The target was a bacterial Ig-like domain-containing protein from Streptomyces.

Target sequence: MATASITVKANHTSVKARESVTLAGHAKDAKTGTKLVLQHMHNGKWTTLHANTTVKKGGVFKLTEKLRTKGTEHLRVSTSDGKTHSPTVTVKVH

Starting nanobody, numbered sequentially along its chain: EVQLVESGGGLVQAGGSLRLSCVASGINSLGFPMAWYRQPPGNERDWVATIADGDTDYADSVKGRFTVSRDNAKNTLYLQMNSLEPEDTATYYCWDILNKIWGQGTLVTVSS

Structure prediction before any mutation:
Amino acid sequence: MATASITVKANHTSVKARESVTLAGHAKDAKTGTKLVLQHMHNGKWTTLHANTTVKKGGVFKLTEKLRTKGTEHLRVSTSDGKTHSPTVTVKVH
Amino acid sequence: EVQLVESGGGLVQAGGSLRLSCVASGINSLGFPMAWYRQPPGNERDWVATIADGDTDYADSVKGRFTVSRDNAKNTLYLQMNSLEPEDTATYYCWDILNKIWGQGTLVTVSS
């Protein structure tokens, strides 16, 4: 079945460069084991980062990423096929 | 420290209702997924329901009978259980995926 929606929240909205942020959320109607990828906004386009996770029983997921570049990061979680994305999460990196 | 405490379990006759509570302390619960699991006697812990930022999902065996909800101001997760069946007998646990913690559990016994 196709993933209907993805919700996500970050445990921190401000971190120092090279510190980790954890994203956790729920992928409605996703099969257990569905791969989700982390994306960020780069030059007006969403670019897939190396971080990924799989959906656990109950639709829940969690991933952790170090944010290396200072500035404002716009992040989202997406299915691998790109058909379903979470809302944008903003993290300030200082 | 982060702590989850379940309550509201007890003995109830089939067809009855119970409302379980899970109070979280030391946790930022605003929008993060939380879940209810249950462990029937002699069996593995099974997923029951998930709530994330108002989005809910249920195991097929409880759909239409159980409702998960949350009061973020009180850091409390609820499970309303209606039309209880003997097969719902289990210790019920809440779970916080962000912090990877479980509560101690509350026992629900449904008599026929």

Nothing was measured experimentally; all structures and effects on binding were predicted by computation.

The first mutant, p.Asp55Val in CDR2, ranked better than the starting design. The aspartate had formed a hydrogen bond with target His26 and a salt bridge with target Lys28, whereas valine lay against target Thr7. Exposed polar interactions compete with water, which may explain why a nonpolar contact could replace them. This mutant became the incumbent, the best design so far and the basis for further changes.

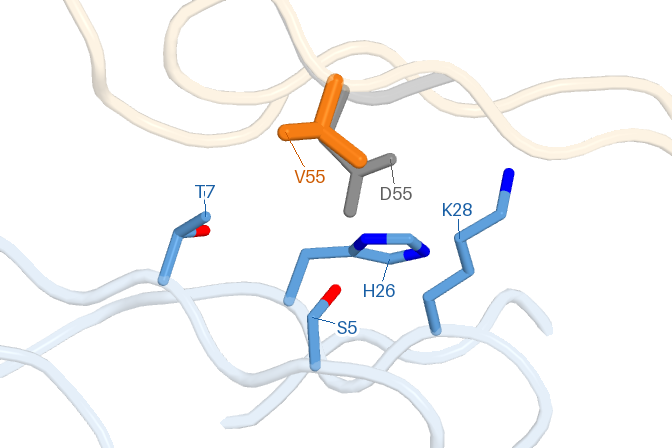
The p.Asp55Val change, with the old side chain in gray, the new one in orange, and target Ser5, Thr7, His26 and Lys28 in blue. These views use one predicted model apiece and draw its polar contacts as dashes; the text goes by what most predictions agree on, which may be fewer bonds.

Combining p.Phe32Asn, p.Ala52Ile and p.Thr56Asn was predicted to diminish binding. Binder Ile52 reached target Gly25 as well as His26, but Asn32 gave up the phenylalanine's contacts with target Lys9, Ala10 and Asn11, and Asn56 lost the backbone hydrogen bond to target Lys28. The losses presumably outweighed the gains, and none of the changes was kept.

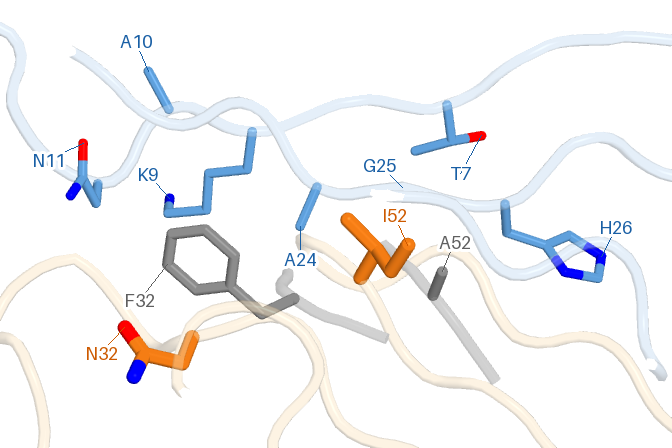
The p.Ala52Ile and p.Phe32Asn changes, with target Lys9, Ala10, Asn11, Gly25 and His26.

The mutant carrying p.Leu30Pro and p.Thr50Lys ranked far worse and was discarded. Binder Leu30 had only grazed target Lys9, while Thr50 had rested against target His26 and hydrogen-bonded to the Gly58 backbone. The mutant could not be placed reliably on the target, leaving the cause uncertain.

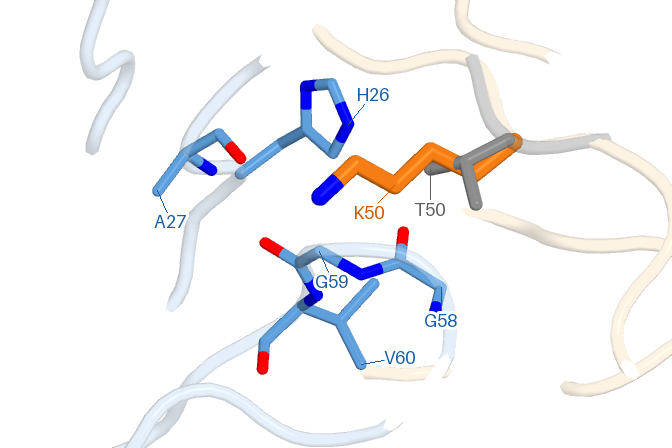
The p.Thr50Lys change laid onto the earlier design's pose, near target His26, Gly58 and Val60.

With p.Ile97Arg in CDR3, the nanobody was expected to be a far weaker binder. Isoleucine had lain along target Val60, Phe61 and Lys62, making a backbone hydrogen bond to Lys62. No dependable model of the new complex emerged, but a positive charge plausibly suited neither this nonpolar patch nor the adjacent lysine. The incumbent stood.

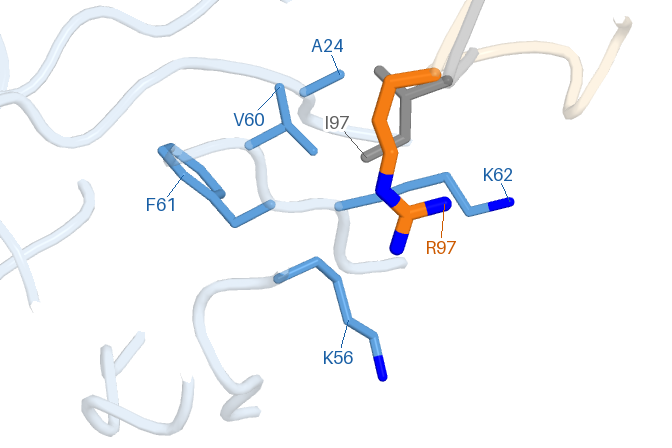
The p.Ile97Arg change beside target Val60, Phe61 and Lys62.

The CDR2 change p.Thr50Phe left the ranking about level and was not adopted. Phenylalanine lacked threonine's hydrogen bond to target Gly58 but lay against target Gly25 and His26, while the backbone of binder Gly31 gained a hydrogen bond to target Lys9. These gains may have offset the losses, which included the contact of binder Ala52 with target His26.

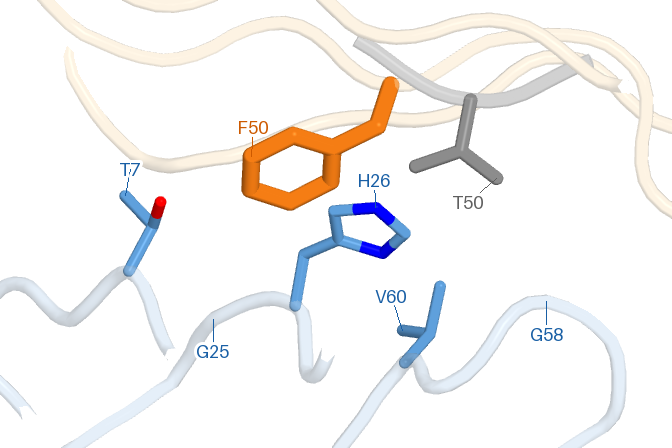
The p.Thr50Phe change with target Gly25, His26 and Gly58.

Together, p.Thr50Gly and p.Asp53Pro were predicted to diminish binding greatly, and both were dropped. They removed the side chains that had met target His26 and Gly58, and target Thr7, respectively. Glycine loosens a backbone and proline restricts it, so CDR2 may have changed shape, but the modelled complex was too uncertain to tell.

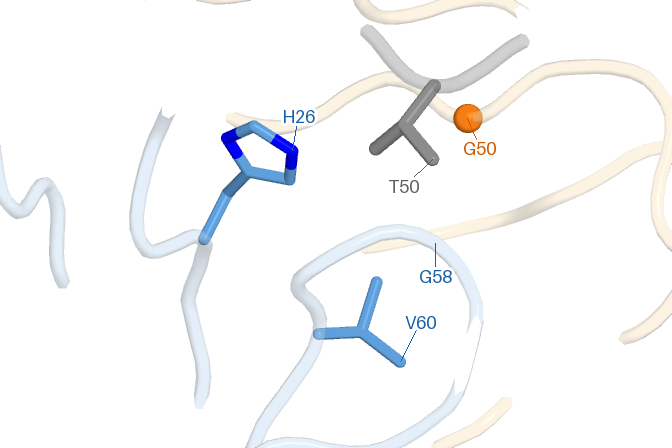
The p.Thr50Gly change with target His26, Gly58 and Val60.

The p.Ile97Phe change was predicted to boost binding and entered the incumbent. Phenylalanine touched the same target residues as isoleucine, Val60, Phe61 and Lys62, although binder Leu98 lost a backbone hydrogen bond to that lysine. The broad aromatic ring probably covered this stretch of strand more fully.

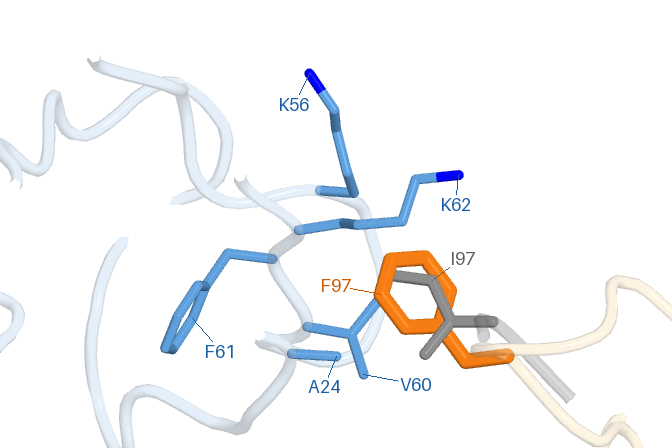
The p.Ile97Phe change beside target Val60, Phe61 and Lys62.

Pairing p.Val55Leu with p.Phe97Val gave a mutant that ranked far worse, so the incumbent remained. Binder Val97 reached only target Val60, losing Phe61 and Lys62. Binder Leu55 kept target Thr7 but lacked the Lys28 contact that valine made in the incumbent. Reduced coverage at position 97 was a likely cause, though the changes were not tested separately.

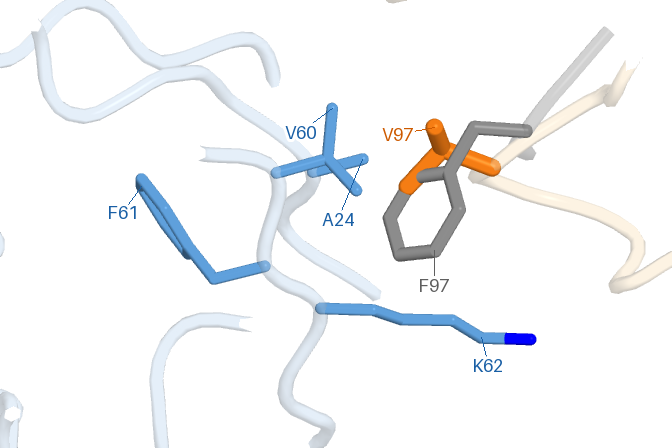
The p.Phe97Val change with target Ala24, Val60, Phe61 and Lys62.

A mutant with p.Pro33Val, p.Asp57Ser and p.Leu98Pro was expected to be a stronger binder, and all three changes were carried forward. In CDR2, Ser57 preserved the hydrogen bond to target His26 while removing a negative charge near target Asp29. In CDR3, Pro98 settled against target Ala24 and Lys62, whereas leucine had only brushed Thr22 and Ala24. In CDR1, Val33 retained target Gly25 but not Ala24 or Val60. Relief of repulsion and a closer CDR3 fit could both have contributed.

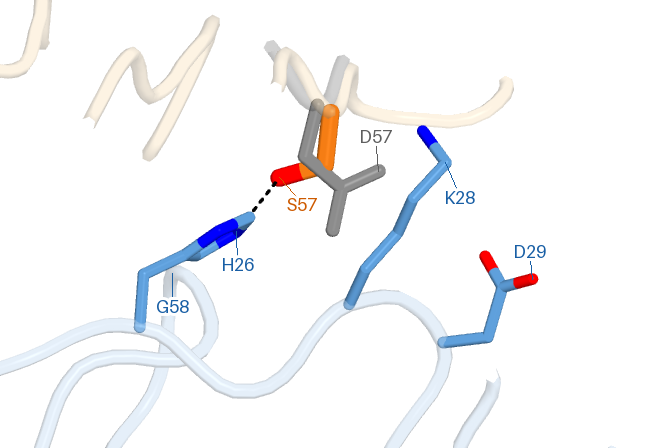
The p.Asp57Ser change near target His26, Lys28 and Asp29.

Introducing p.Asn99Arg and p.Lys100Asp into CDR3 produced a mutant that ranked better and became the incumbent. Neither position touched the target consistently before or after, so direct contacts did not explain the result. Nearby, binder Pro98 exchanged its packing against target Lys62 for a backbone hydrogen bond, and binder Val33 reached target Val60. An indirect effect through loop shape or charge was possible.

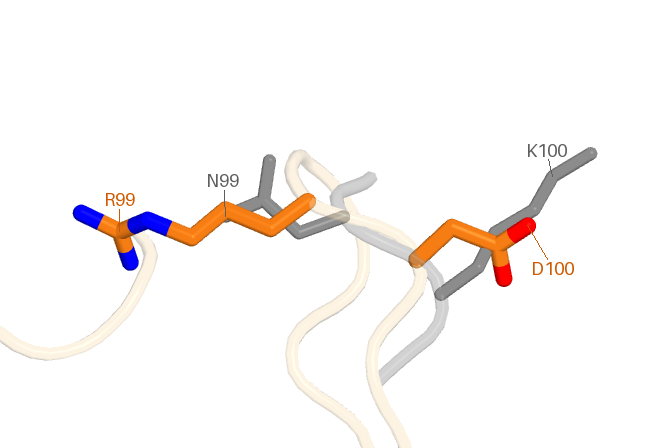
The p.Asn99Arg and p.Lys100Asp changes, with no target residue close enough to be drawn.

On its own, p.Thr50Leu was predicted to diminish binding sharply and was rejected. Leucine touched target His26 and Gly58 but could not hydrogen-bond to the Gly58 backbone, and binder Ser57 lost its bond to target His26. Since phenylalanine had been tolerated in an earlier incumbent, the missing hydroxyl was probably not the whole explanation; branched leucine may have lacked the compensating fit of a flat ring.

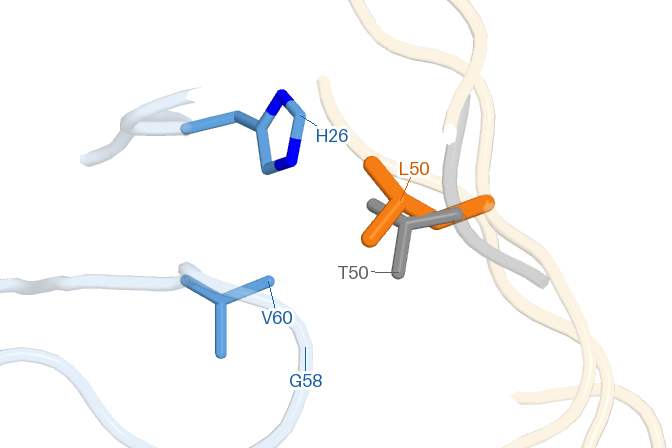
The p.Thr50Leu change with target His26, Gly58 and Val60.

The combination of p.Phe32Met and p.Thr50His ranked far worse and was set aside. It replaced both the ring that lay along target Thr7, Val8 and Lys9 and the hydroxyl bonded to target Gly58. Without a trustworthy binding geometry, the effect could not be assigned to either change.

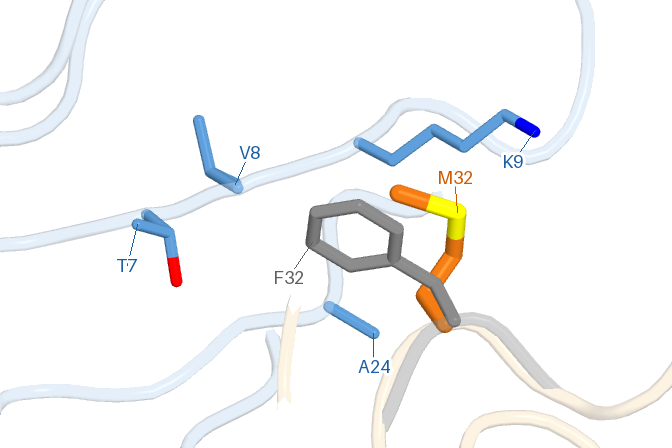
The p.Phe32Met change laid onto the earlier design's pose, near target Thr7, Val8 and Lys9.

The CDR1 mutant p.Phe32Val was expected to be a much weaker binder and was not retained. Valine still touched target Lys9 but no longer reached Thr7 or Val8. This suggested that nonpolar character alone was insufficient, and that the side chain had to span the strand.

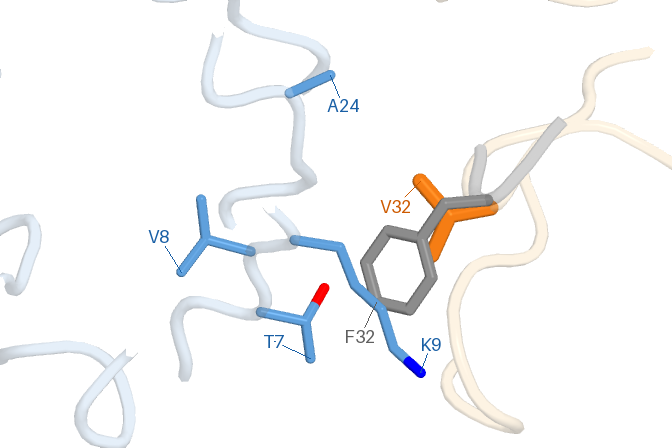
The p.Phe32Val change beside target Thr7, Val8 and Lys9.

At the same position, p.Phe32Glu ranked far worse, leaving phenylalanine in place. Glutamate likewise kept only the contact with target Lys9. Although their charges were opposite, no salt bridge between them appeared in the model, and charge seemed a poor substitute for the ring's surface.

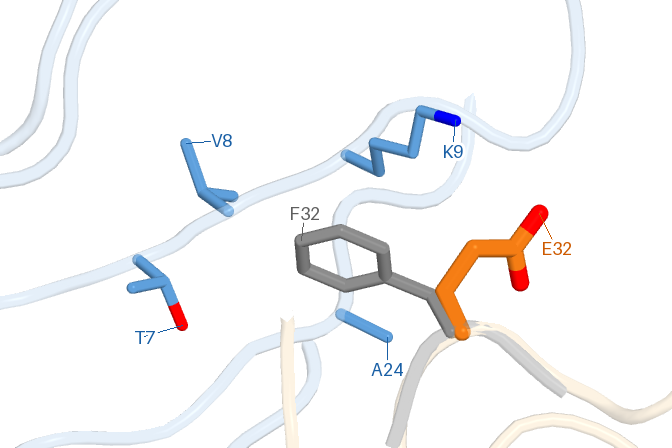
The p.Phe32Glu change beside target Thr7, Val8 and Lys9.

Making p.Val55Thr, p.Ser57Ala and p.Phe97Met together was predicted to diminish binding greatly, and none was kept. Binder Thr55 maintained contact with target Lys28, but Ala57 had no hydroxyl to bond with target His26. Binder Met97 held target Ala24 and Val60 while losing Phe61 and Lys62, including the backbone hydrogen bond. The losses at either position 57 or 97 could have been responsible.

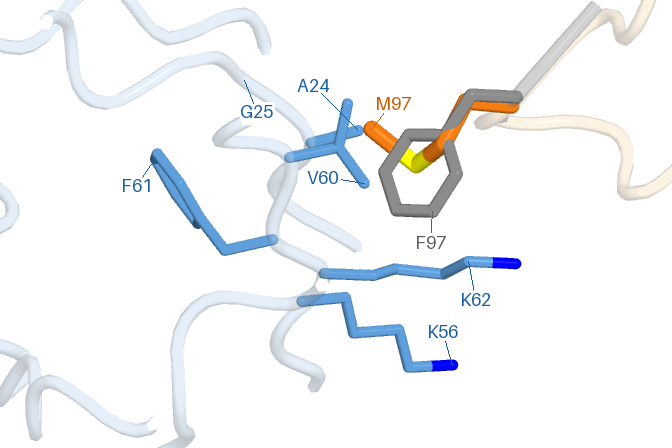
The p.Phe97Met change with target Ala24, Val60, Phe61 and Lys62.

The CDR2 mutant p.Thr56Gly ranked worse and did not replace the incumbent. The backbone hydrogen bond to target Lys28 survived, so the contacts offered no clear explanation. Glycine's flexibility may have made the loop more costly to order against the target.

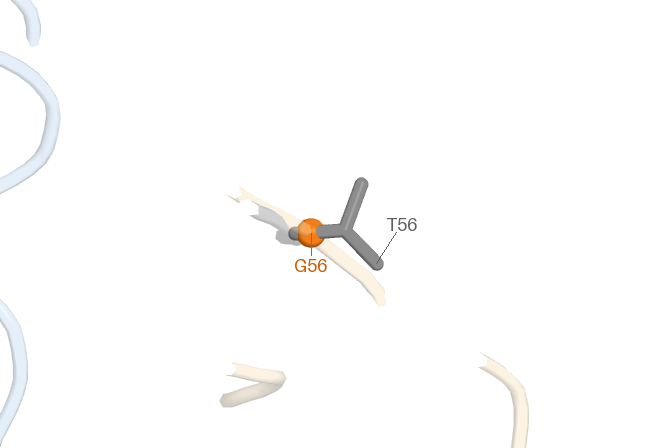
The p.Thr56Gly change, with no target residue near enough to be drawn.

With p.Phe32Ser and p.Ala52Pro, the nanobody was expected to be a far weaker binder, and the incumbent was retained. Binder Pro52 touched target His26 as alanine had, but Ser32 lost target Thr7 and Val8, keeping only Lys9. A new salt bridge from binder Asp53 to that lysine apparently did not compensate. The pattern resembled the single changes at position 32, although proline may have added to the cost.

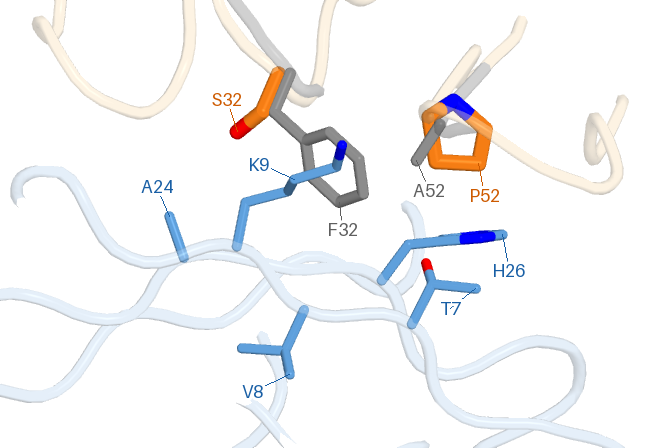
The p.Phe32Ser and p.Ala52Pro changes, with target Thr7, Val8, Lys9 and His26.

The best design overall carried p.Pro33Val, p.Asp55Val, p.Asp57Ser, p.Ile97Phe, p.Leu98Pro, p.Asn99Arg and p.Lys100Asp. It ranked far better than the starting nanobody, and its interface was predicted with confidence.

Its sequence was: EVQLVESGGGLVQAGGSLRLSCVASGINSLGFVMAWYRQPPGNERDWVATIADGVTSYADSVKGRFTVSRDNAKNTLYLQMNSLEPEDTATYYCWDFPRDIWGQGTLVTVSS

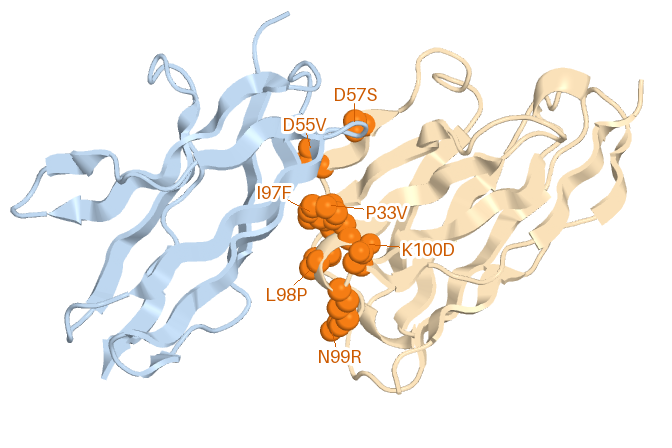
The whole final complex, with the target in pale blue, the binder in pale orange, and side chains that differ from the start as orange spheres.

Against this target, the predictions favored aromatic side chains lying across exposed strands: binder Phe32 on target Thr7, Val8 and Lys9, and binder Phe97 on target Ala24, Val60, Phe61 and Lys62. Around target His26 they favored small, uncharged binder residues, with Ala52 against the histidine, Ser57 hydrogen-bonded to it, and Thr50 also bonded to the backbone of target Gly58. Valine was preferred to aspartate at binder position 55, and threonine to glycine at 56. Binder Val33, Ser57 and Pro98 were supported only as a group, as were Arg99 and Asp100. The framework residues Tyr37 and Trp47 met the target loop at Lys57 and Gly58 but were never varied.

The predictions argued against smaller or charged replacements for either phenylalanine, leucine at binder position 50 and glycine at 56. Lysine, glycine and histidine at position 50 also fared badly, though only alongside other changes. Overall, broad coverage of the strands with well-placed neutral hydrogen bonds appeared to serve predicted binding better than added salt bridges.